# Minibinder designs against a Nitrosopumilus HAMP domain-containing histidine kinase

Target sequence: MEVEQQLVKQNEVLRSEIEQKSAELVKSERLATIGTMASRVAHDLKNPLTIIQTYSDMLTPEILSKLDSKGKEKWLRLQNAVLDMNRLIEDVLDFARTSEIKKSQSSFLHIVKLALNNVARSYGITINLPENDVMVNCDSRKIESVMSNLLNNAIHSINGHGEIDITVSSDSEHVTIHVKDSGPGIPEENLEKIFEPMFTTKSTGTGLGLVICKSIIEQHGGSISVSNKPTTFTIKLPKHD

Starting binder: MKTYFQVRFKNGMIINVLGEPDGDSLIIRFSYDPDPTDEDALPVLTIRIKKKLTKEELKKFVKEFGEEEDVEFLKEEEE

Folding the sequences together gives this model.
């Protein structure tokens, strides 16, 4: 009697768990298929875009020497469009990867220096680097991608003259990174939405950049958040596993 | 503002390290313009750092922005 009721109850629990696992598997397989298709498209676009970027970079000194200030600005916009397309492709590839992160102690300042190579070209924006370096237990290539995405968002938001402040600090348990910009801020209605897939207020964005940032940071056991006035992205990473 | 040194990378990027002699910060300005004194120069990236590094440490720091094996130092100024 009691044993029979226990078995029936356990059977109902197991059935529910099987149904939940089955739904999770179907969802996971659908996401993997979408990622595979996106990865194939991104790989096919990478070659022609690399050619465009290479020749654009090679021609830049000569072209700039022949243009007035308005022409130089238009050329810079063209180069930023190429850089934006490269970033979108890498975002798609990063989003498609099932990522196993590989943590090591890395210089944060070095990560930022590498991220700056992928930052949109701008006039009138100054990026203030951290005063002191901090070692971070992280997958440095993935954190470099996060920093590049945050810096490009800040540059786009400022649209003109302004500053971006990168600070890093640590305590006994966490490393805290701030990326603050002098831009107009994020509308209150969008604060929770900016981390959603495909959310973007930009006509040229895919809405993947901040989703990827959140995924990478959470894979590290950390958190990312945003606040306004001024716009500040805050990343917390654990110092130890 | 005074030019501390310049670096040219293989891709044509020129990095100018600038600062006031009695200031506490340095400006690192990335440009494709070979004449950093040209007022019409259009920098493509500007970074500010504190003066905490020796000149040799600063050159090493700047060199690491490129992944090139050959980095040409174009101009060096004392003080």
């Amino acid at each position: 009697m009691e044993v029979e009721q226990q078995l029936v109850k356990q059977n109902e629990v197991l059935r529910s768990e099987i149904e939940q696992k089955s739904a999770e598997l179907v969802k996971s397989e659908r996401l993997a298929t979408i990622g595979t298709m996106a990865s194939r498209v991104a790989h096919d676009l990478k070659n022609p875009l690399t050619i465009i970027q290479t020749y654009s970079d090679m021609l830049t000194p000569e072209i700039l020497s022949k243009l007035d200030s308005k022409g130089k600005e238009k050329w810079l916009r063209l180069q930023n469009a190429v850089l934006d397309m490269n970033r979108l492709i890498e975002d798609v590839l990063d989003f498609a990867r099932t990522s196993e992160i590989k943590k090591s102690q890395s210089s944060f300042l070095h990560i930022v220096k590498l991220a700056l190579n992928n930052v949109a070209r701008s006039y009138g924006i100054t990026i203030n680097l951290p005063e002191n370096d901090v070692m971070v237990n992280c997958d440095s290539r993935k954190i470099e991608s996060v920093m590049s995405n945050l810096l490009n968002n800040a540059i786009h938001s400022i649209n003109g003259h302004g500053e971006i402040d990168i600070t890093v600090s640590s305590d006994s348990e966490h490393v805290t990174i701030h990326v603050k910009d002098s831009g107009p801020g994020i509308p209150e209605e969008n604060l929770e939405k900016i981390f959603e897939p495909m959310f973007t207020t930009k006509s040229t964005g895919t809405g993947l950049g901040l989703v990827i940032c959140k995924s990478i940071i959470e894979q590290h056991g950390g958190s990312i958040s945003v606040s306004n006035k001024p716009t500040t992205f805050t990343i917390k990473l654990p110092k130890h596993d | 503002m005074k030019t501390y040194f310049q670096v040219r990378f293989k891709n044509g990027m020129i990095i100018n390290v600038l600062g006031e002699p009695d200031g506490d910060s340095l400006i690192i300005r990335f440009s494709y313009d070979p004449d950093p004194t040209d007022e019409d120069a259009l920098p493509v990236l500007t970074i500010r750092i504190k003066k905490k590094l020796t000149k040799e440490e600063l050159k090493k720091f700047v060199k690491e922005f490129g992944e090139e094996e050959d980095v040409e130092f174009l101009k060096e100024e004392e003080e």

All structures and outcomes here are computed predictions, not assay measurements.

## Design 1: E64->R

Variant E64->R is predicted to be strongly affinity-lowering. Binder E64, on helix 1, forms a salt bridge with target K113. With arginine the model finds no reliable binding arrangement, plausibly because two positive charges now face each other. The starting binder remains the parent.

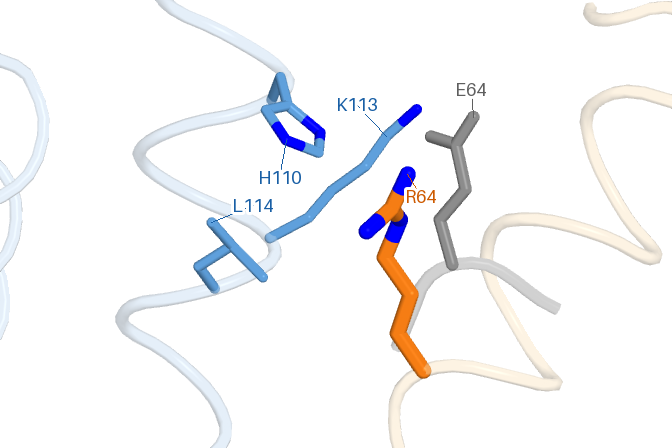
E64->R near target H110, K113 and L114, with the old side chain gray, the new one orange and target residues blue. In every panel, a dashed line is a polar contact in that particular model; a bond that most other predictions lack is treated as absent in the text.

## Design 2: Y32->W, I47->L

Following Y32->W and I47->L, the binder is expected to bind about as tightly as the parent. In the binder loop, W32 keeps target T60 and L64 and adds P61, but loses tyrosine's packing and hydrogen bond with R121. On strand 4, L47 keeps target L116 and L129 and adds I127, which binder L45 releases. Gains and losses may cancel. Neither edit is kept.

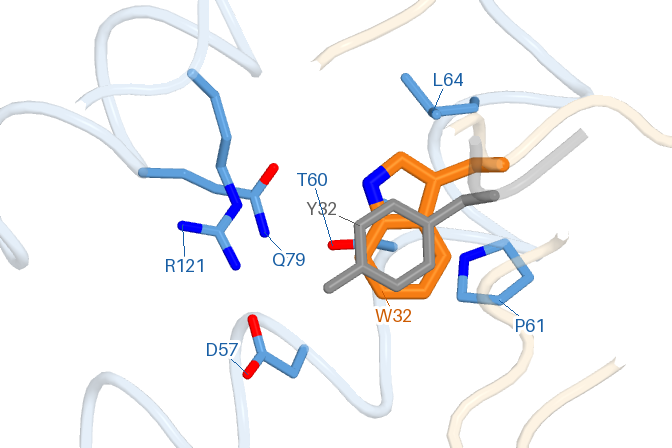
Y32->W with target T60, P61, L64 and R121.

## Design 3: F61->L

Note re F61->L: predicted affinity falls sharply. Binder F61, on helix 1, lies against target K113 and L129. Leucine is also hydrophobic but smaller, and the complex is no longer modelled with confidence. The parent stands.

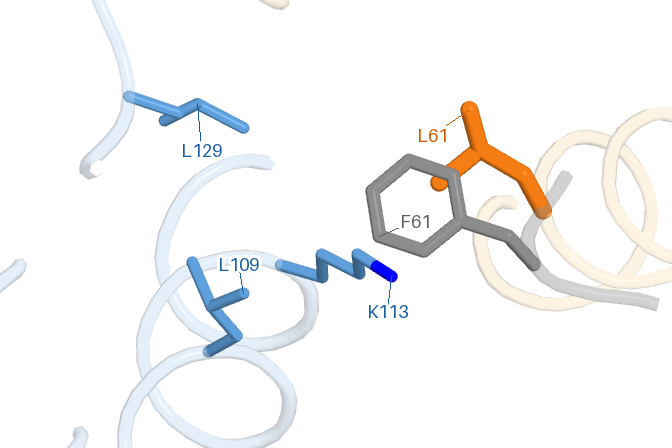
F61->L with target L109, K113 and L129.

## Design 4: F61->I

Following F61->I, the modelled complex is far less stable. Again no dependable placement emerges. A broad, flat ring probably spans target K113 and L129 in a way that neither branched side chain can. F61 stays.

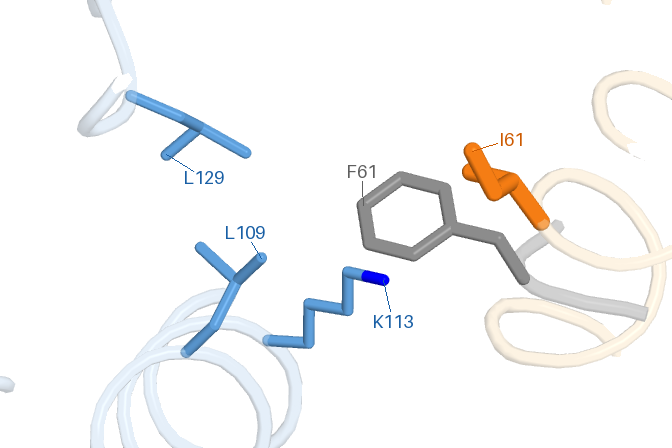
F61->I with target L109, K113 and L129.

## Design 5: V44->F

Variant V44->F is predicted to be strongly affinity-enhancing. Both residues, on binder strand 4, touch target R121 and make a backbone hydrogen bond with S122. Elsewhere, binder M13 gains target D57 and binder L45 loses target I127. With the same partners at position 44, the likely gain is in fit: a ring can cover more of the arginine and may add a cation–π interaction. This becomes the parent.

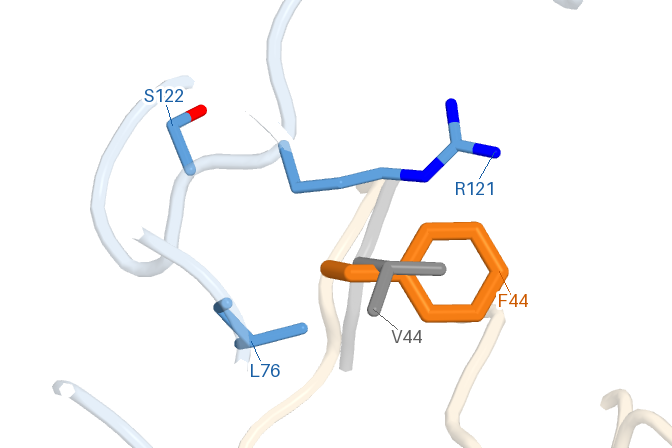
V44->F with target L76, R121 and S122.

## Design 6: K50->Y

Following K50->Y, the binder is expected to hold the target about as tightly as the parent does. Either loop residue rests against target E131, and binder K52 now forms a salt bridge with that glutamate. Binder M13, I47 and F65 each lose a contact, perhaps offsetting the gain. The edit is dropped.

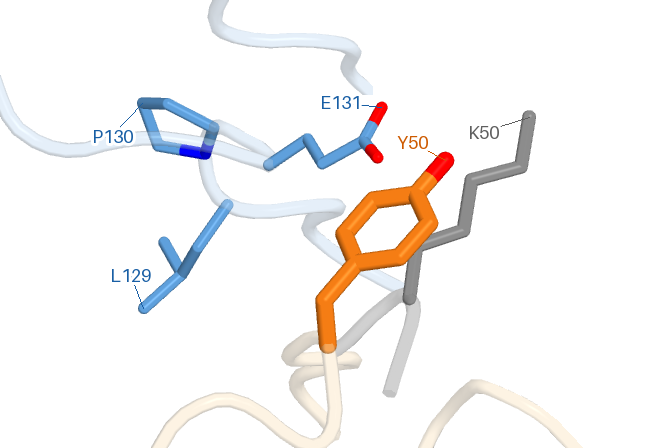
K50->Y with target L129, P130 and E131.

## Design 7: D33->N

Note re D33->N: predicted affinity stays about as it is. Binder loop residue D33 forms a salt bridge with target K72, whereas neutral asparagine has no lasting partner. Binder F65 gains packing against target N117. The bridge seems dispensable here, and the parent is unchanged.

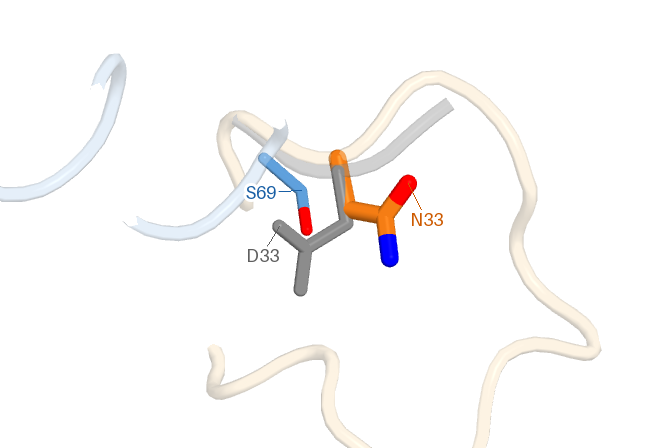
D33->N near target S69, with the old binder overlaid on the new pose.

## Design 8: Y32->F, L42->D

Following Y32->F and L42->D, the computed complex is far less stable. Binder F32 trades target L64 for D57 and P61, and touches R121 without a hydrogen bond. Binder D42 still meets target Y123, but puts an acid where a hydrophobic loop residue lay against the ring. The bridge from binder D33 to target K72 also goes. Either edit could be responsible, and both are discarded.

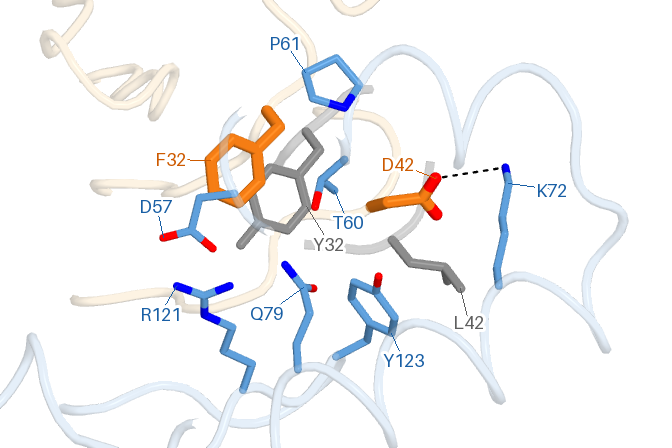
Y32->F and L42->D with target D57, T60, P61, R121 and Y123.

## Design 9: D40->W, R48->S

Variant D40->W with R48->S is predicted to be affinity-lowering. Binder loop residue D40 only grazes target K72, and tryptophan finds no steady partner. On strand 4, S48 keeps the backbone hydrogen bonds with target I127 and L129 but loses arginine's hydrogen bond to N128. Serine's short reach may matter, though the edits are not separated. Neither is kept.

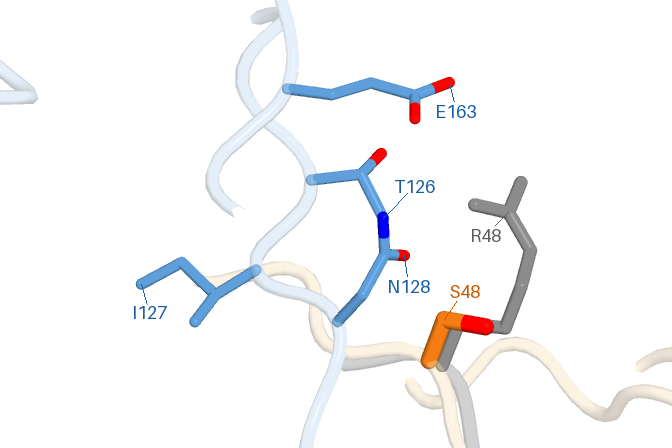
R48->S with target T126, I127, N128 and E163.

## Design 10: K50->M

Following K50->M, the binder is expected to bind much as the parent does. Methionine lies against target E131, as lysine and tyrosine do, suggesting that this contact needs no positive charge. Among other shifts, binder K52 gains a hydrogen bond to target N132, and binder Y32 loses one to target R121. K50 stays.

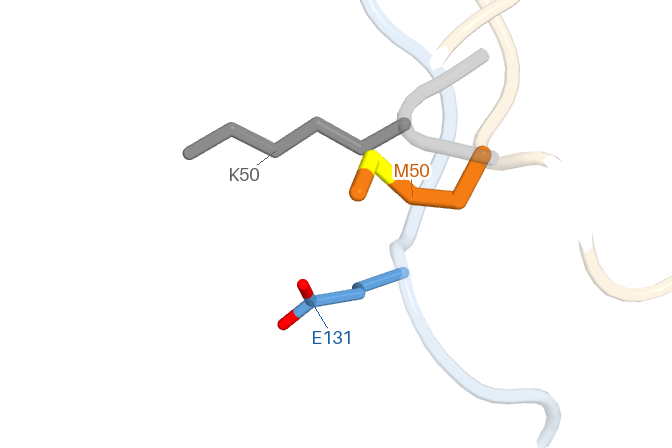
K50->M with target E131.

## Design 11: L42->K

Note re L42->K: predicted affinity is essentially unchanged. Both binder residues pack against target Y123. Lysine's hydrocarbon stem can probably stand in for leucine, so a charge is not in itself a problem here. The parent stands.

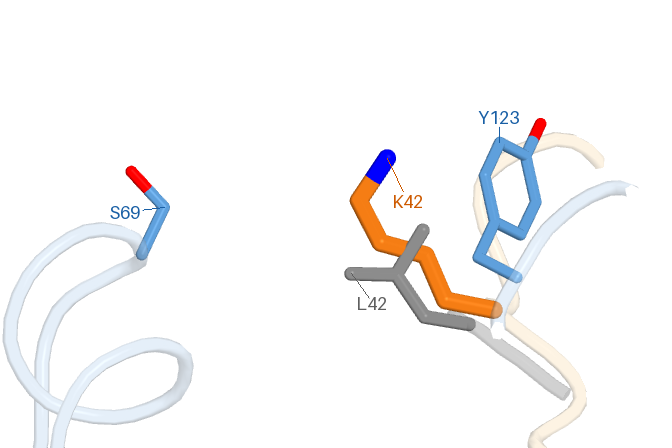
L42->K with target S69 and Y123.

## Design 12: F44->Q

Following F44->Q, the modelled complex is less stable. Binder Q44 keeps the backbone hydrogen bond with target S122 but no longer packs against R121. Binder P43 picks up that arginine, apparently without making up for the ring. F44 stays.

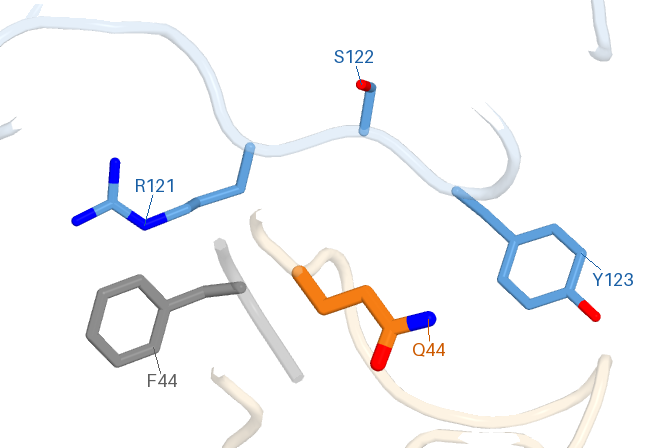
F44->Q with target R121, S122 and Y123.

## Design 13: T46->L, F61->I

Variant T46->L with F61->I is predicted to be affinity-lowering. On binder strand 4, L46 keeps target T126 and the backbone bond with I127, and adds I125. Binder I61 loses target L129 and hardly reaches K113. Design 4 makes I61 the likelier cause, while the effect of L46 alone is unknown. Both are dropped.

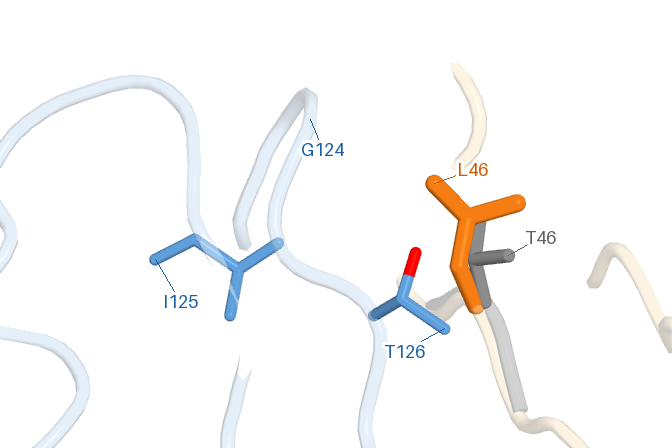
T46->L with target G124, I125 and T126.

## Design 14: F44->K, F61->Y

Following F44->K and F61->Y, the binder is expected to bind far less tightly. Binder K44 keeps the backbone bond with target S122 but loses R121, whose like charge may repel it. Binder Y61 holds target K113 but exchanges L129 for L109. Two hydrophobic contacts are altered together, so the cost cannot be apportioned. The parent stands.

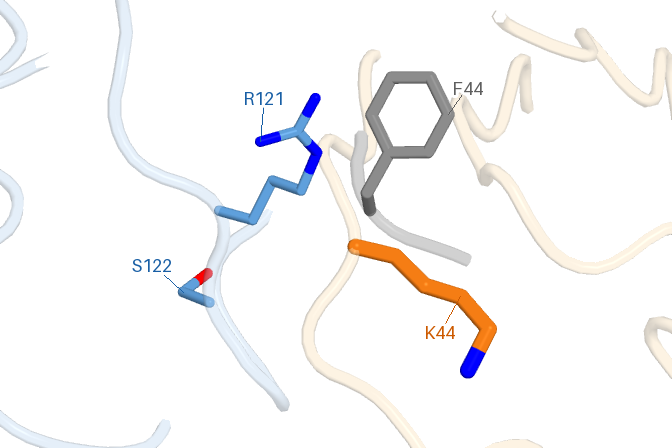
F44->K with target R121 and S122.

## Design 15: Y32->Q, F65->M

Note re Y32->Q with F65->M: predicted affinity improves. Binder Q32 gives up target L64 but keeps T60 and the hydrogen bond to R121. On helix 1, M65 packs against target K113 instead of L116 and keeps the backbone bond to N117. Binder P34, D40 and E67 gain contacts with target S65, K72 and R141, respectively. Flexible side chains may let the binder settle more closely, though neither edit is tested alone. Both enter the parent.

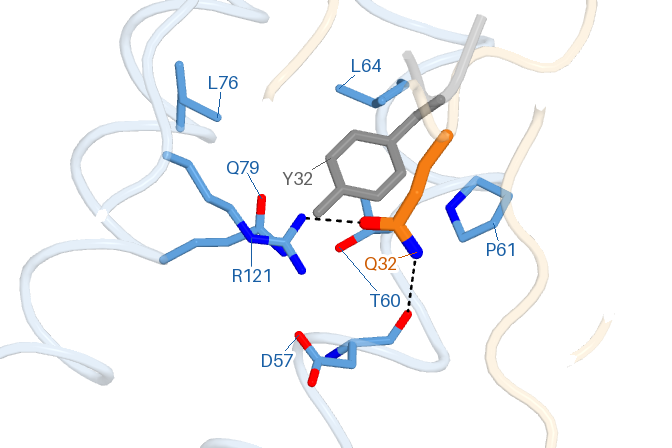
Y32->Q with target D57, T60, L64 and R121.

## Design 16: M13->G, D33->E

Following M13->G and D33->E, the computed complex is more stable. Binder loop residue 13 replaces packing against target D57 with a backbone hydrogen bond. The longer binder E33 keeps the salt bridge with target K72 and also packs against it. Binder Q32 gains a hydrogen bond to target D57 and contact with P61, while binder D40, L42 and M65 each lose a contact. Glycine may allow a closer approach and glutamate a better reach, but the credit cannot be divided. Both are carried forward.

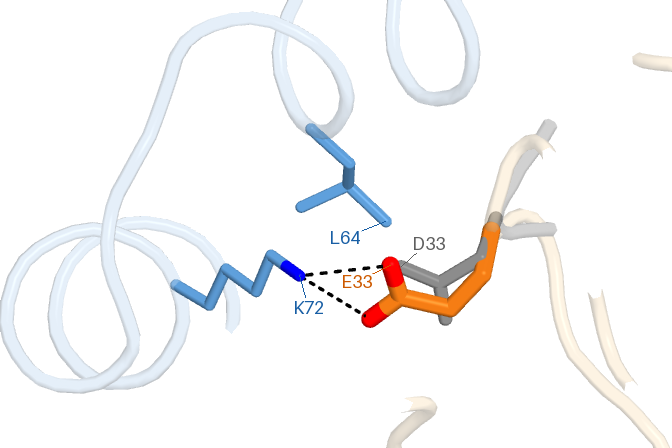
D33->E with target L64 and K72.

## Design 17: I47->L

Variant I47->L is predicted to be roughly affinity-preserving. Binder L47 keeps target L116 and swaps L129 for I127. As design 2 suggests, this hydrophobic patch seems to accept either isomer. I47 stays.

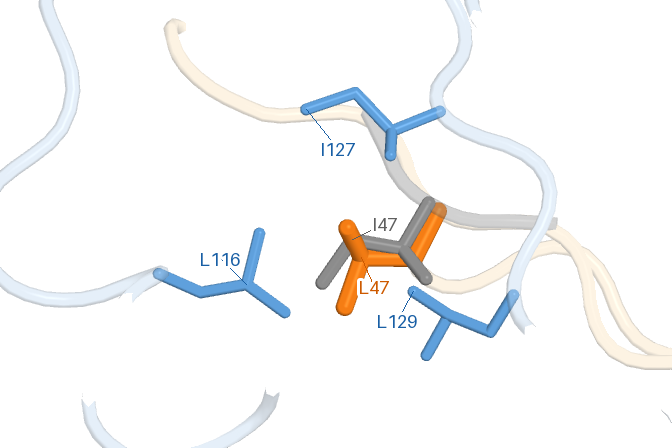
I47->L with target L116, I127 and L129.

## Design 18: K52->L, E64->D

Following K52->L and E64->D, the binder is expected to bind about as tightly as the parent. Neither residue at binder loop position 52 contacts the target consistently. Binder D64 keeps the salt bridge with target K113 and adds packing against it and H110. Read with design 1, this suggests that charge matters more than length. Neither edit is kept.

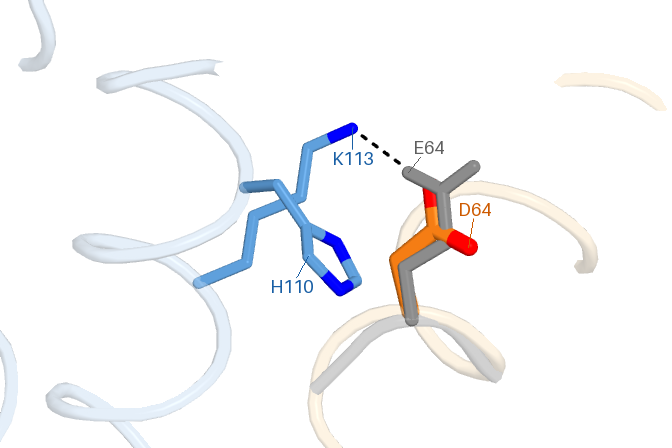
E64->D with target H110 and K113.

## What the target wants

The best binder is design 16, carrying M13->G, Y32->Q, D33->E, V44->F and F65->M. Its interface is modelled confidently, and it is predicted to bind far better than the start.

Final binder: MKTYFQVRFKNGGIINVLGEPDGDSLIIRFSQEPDPTDEDALPFLTIRIKKKLTKEELKKFVKEMGEEEDVEFLKEEEE

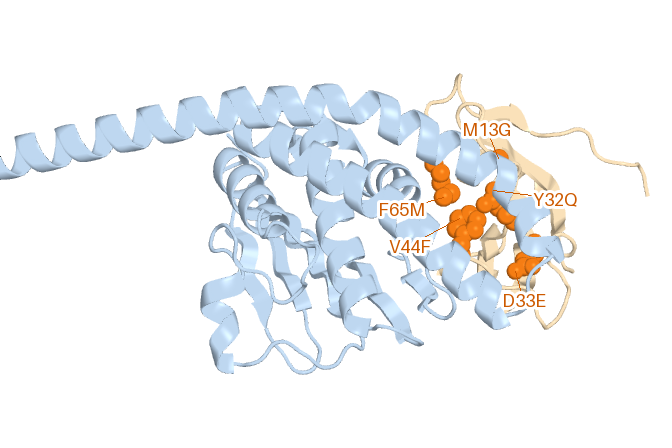
The whole final complex, with the target pale blue, the binder pale orange and side chains that differ from the start as orange spheres.

The predictions favor a binder strand whose backbone pairs with target S122, I127 and L129 through positions 44, 46 and 48. On it, they favor phenylalanine at 44 against target R121, and isoleucine or leucine at 47 against target L116. On binder helix 1, they favor phenylalanine at 61 across target K113 and L129, and an acid at 64 for target K113.

Binder G13, Q32, E33 and M65 are favored too, though only on evidence from paired edits. G13 and Q32 hydrogen-bond to target D57, Q32 also to R121, and E33 and M65 meet target K72 and K113. Binder position 50 tolerates tyrosine or methionine, and 42 tolerates lysine.

The predictions argue against arginine at binder position 64, leucine or isoleucine at 61, and glutamine or a return to valine at 44. Binder F32, W40, D42, K44, L46, S48 and Y61 appear only in losing pairs, so their individual costs remain uncertain.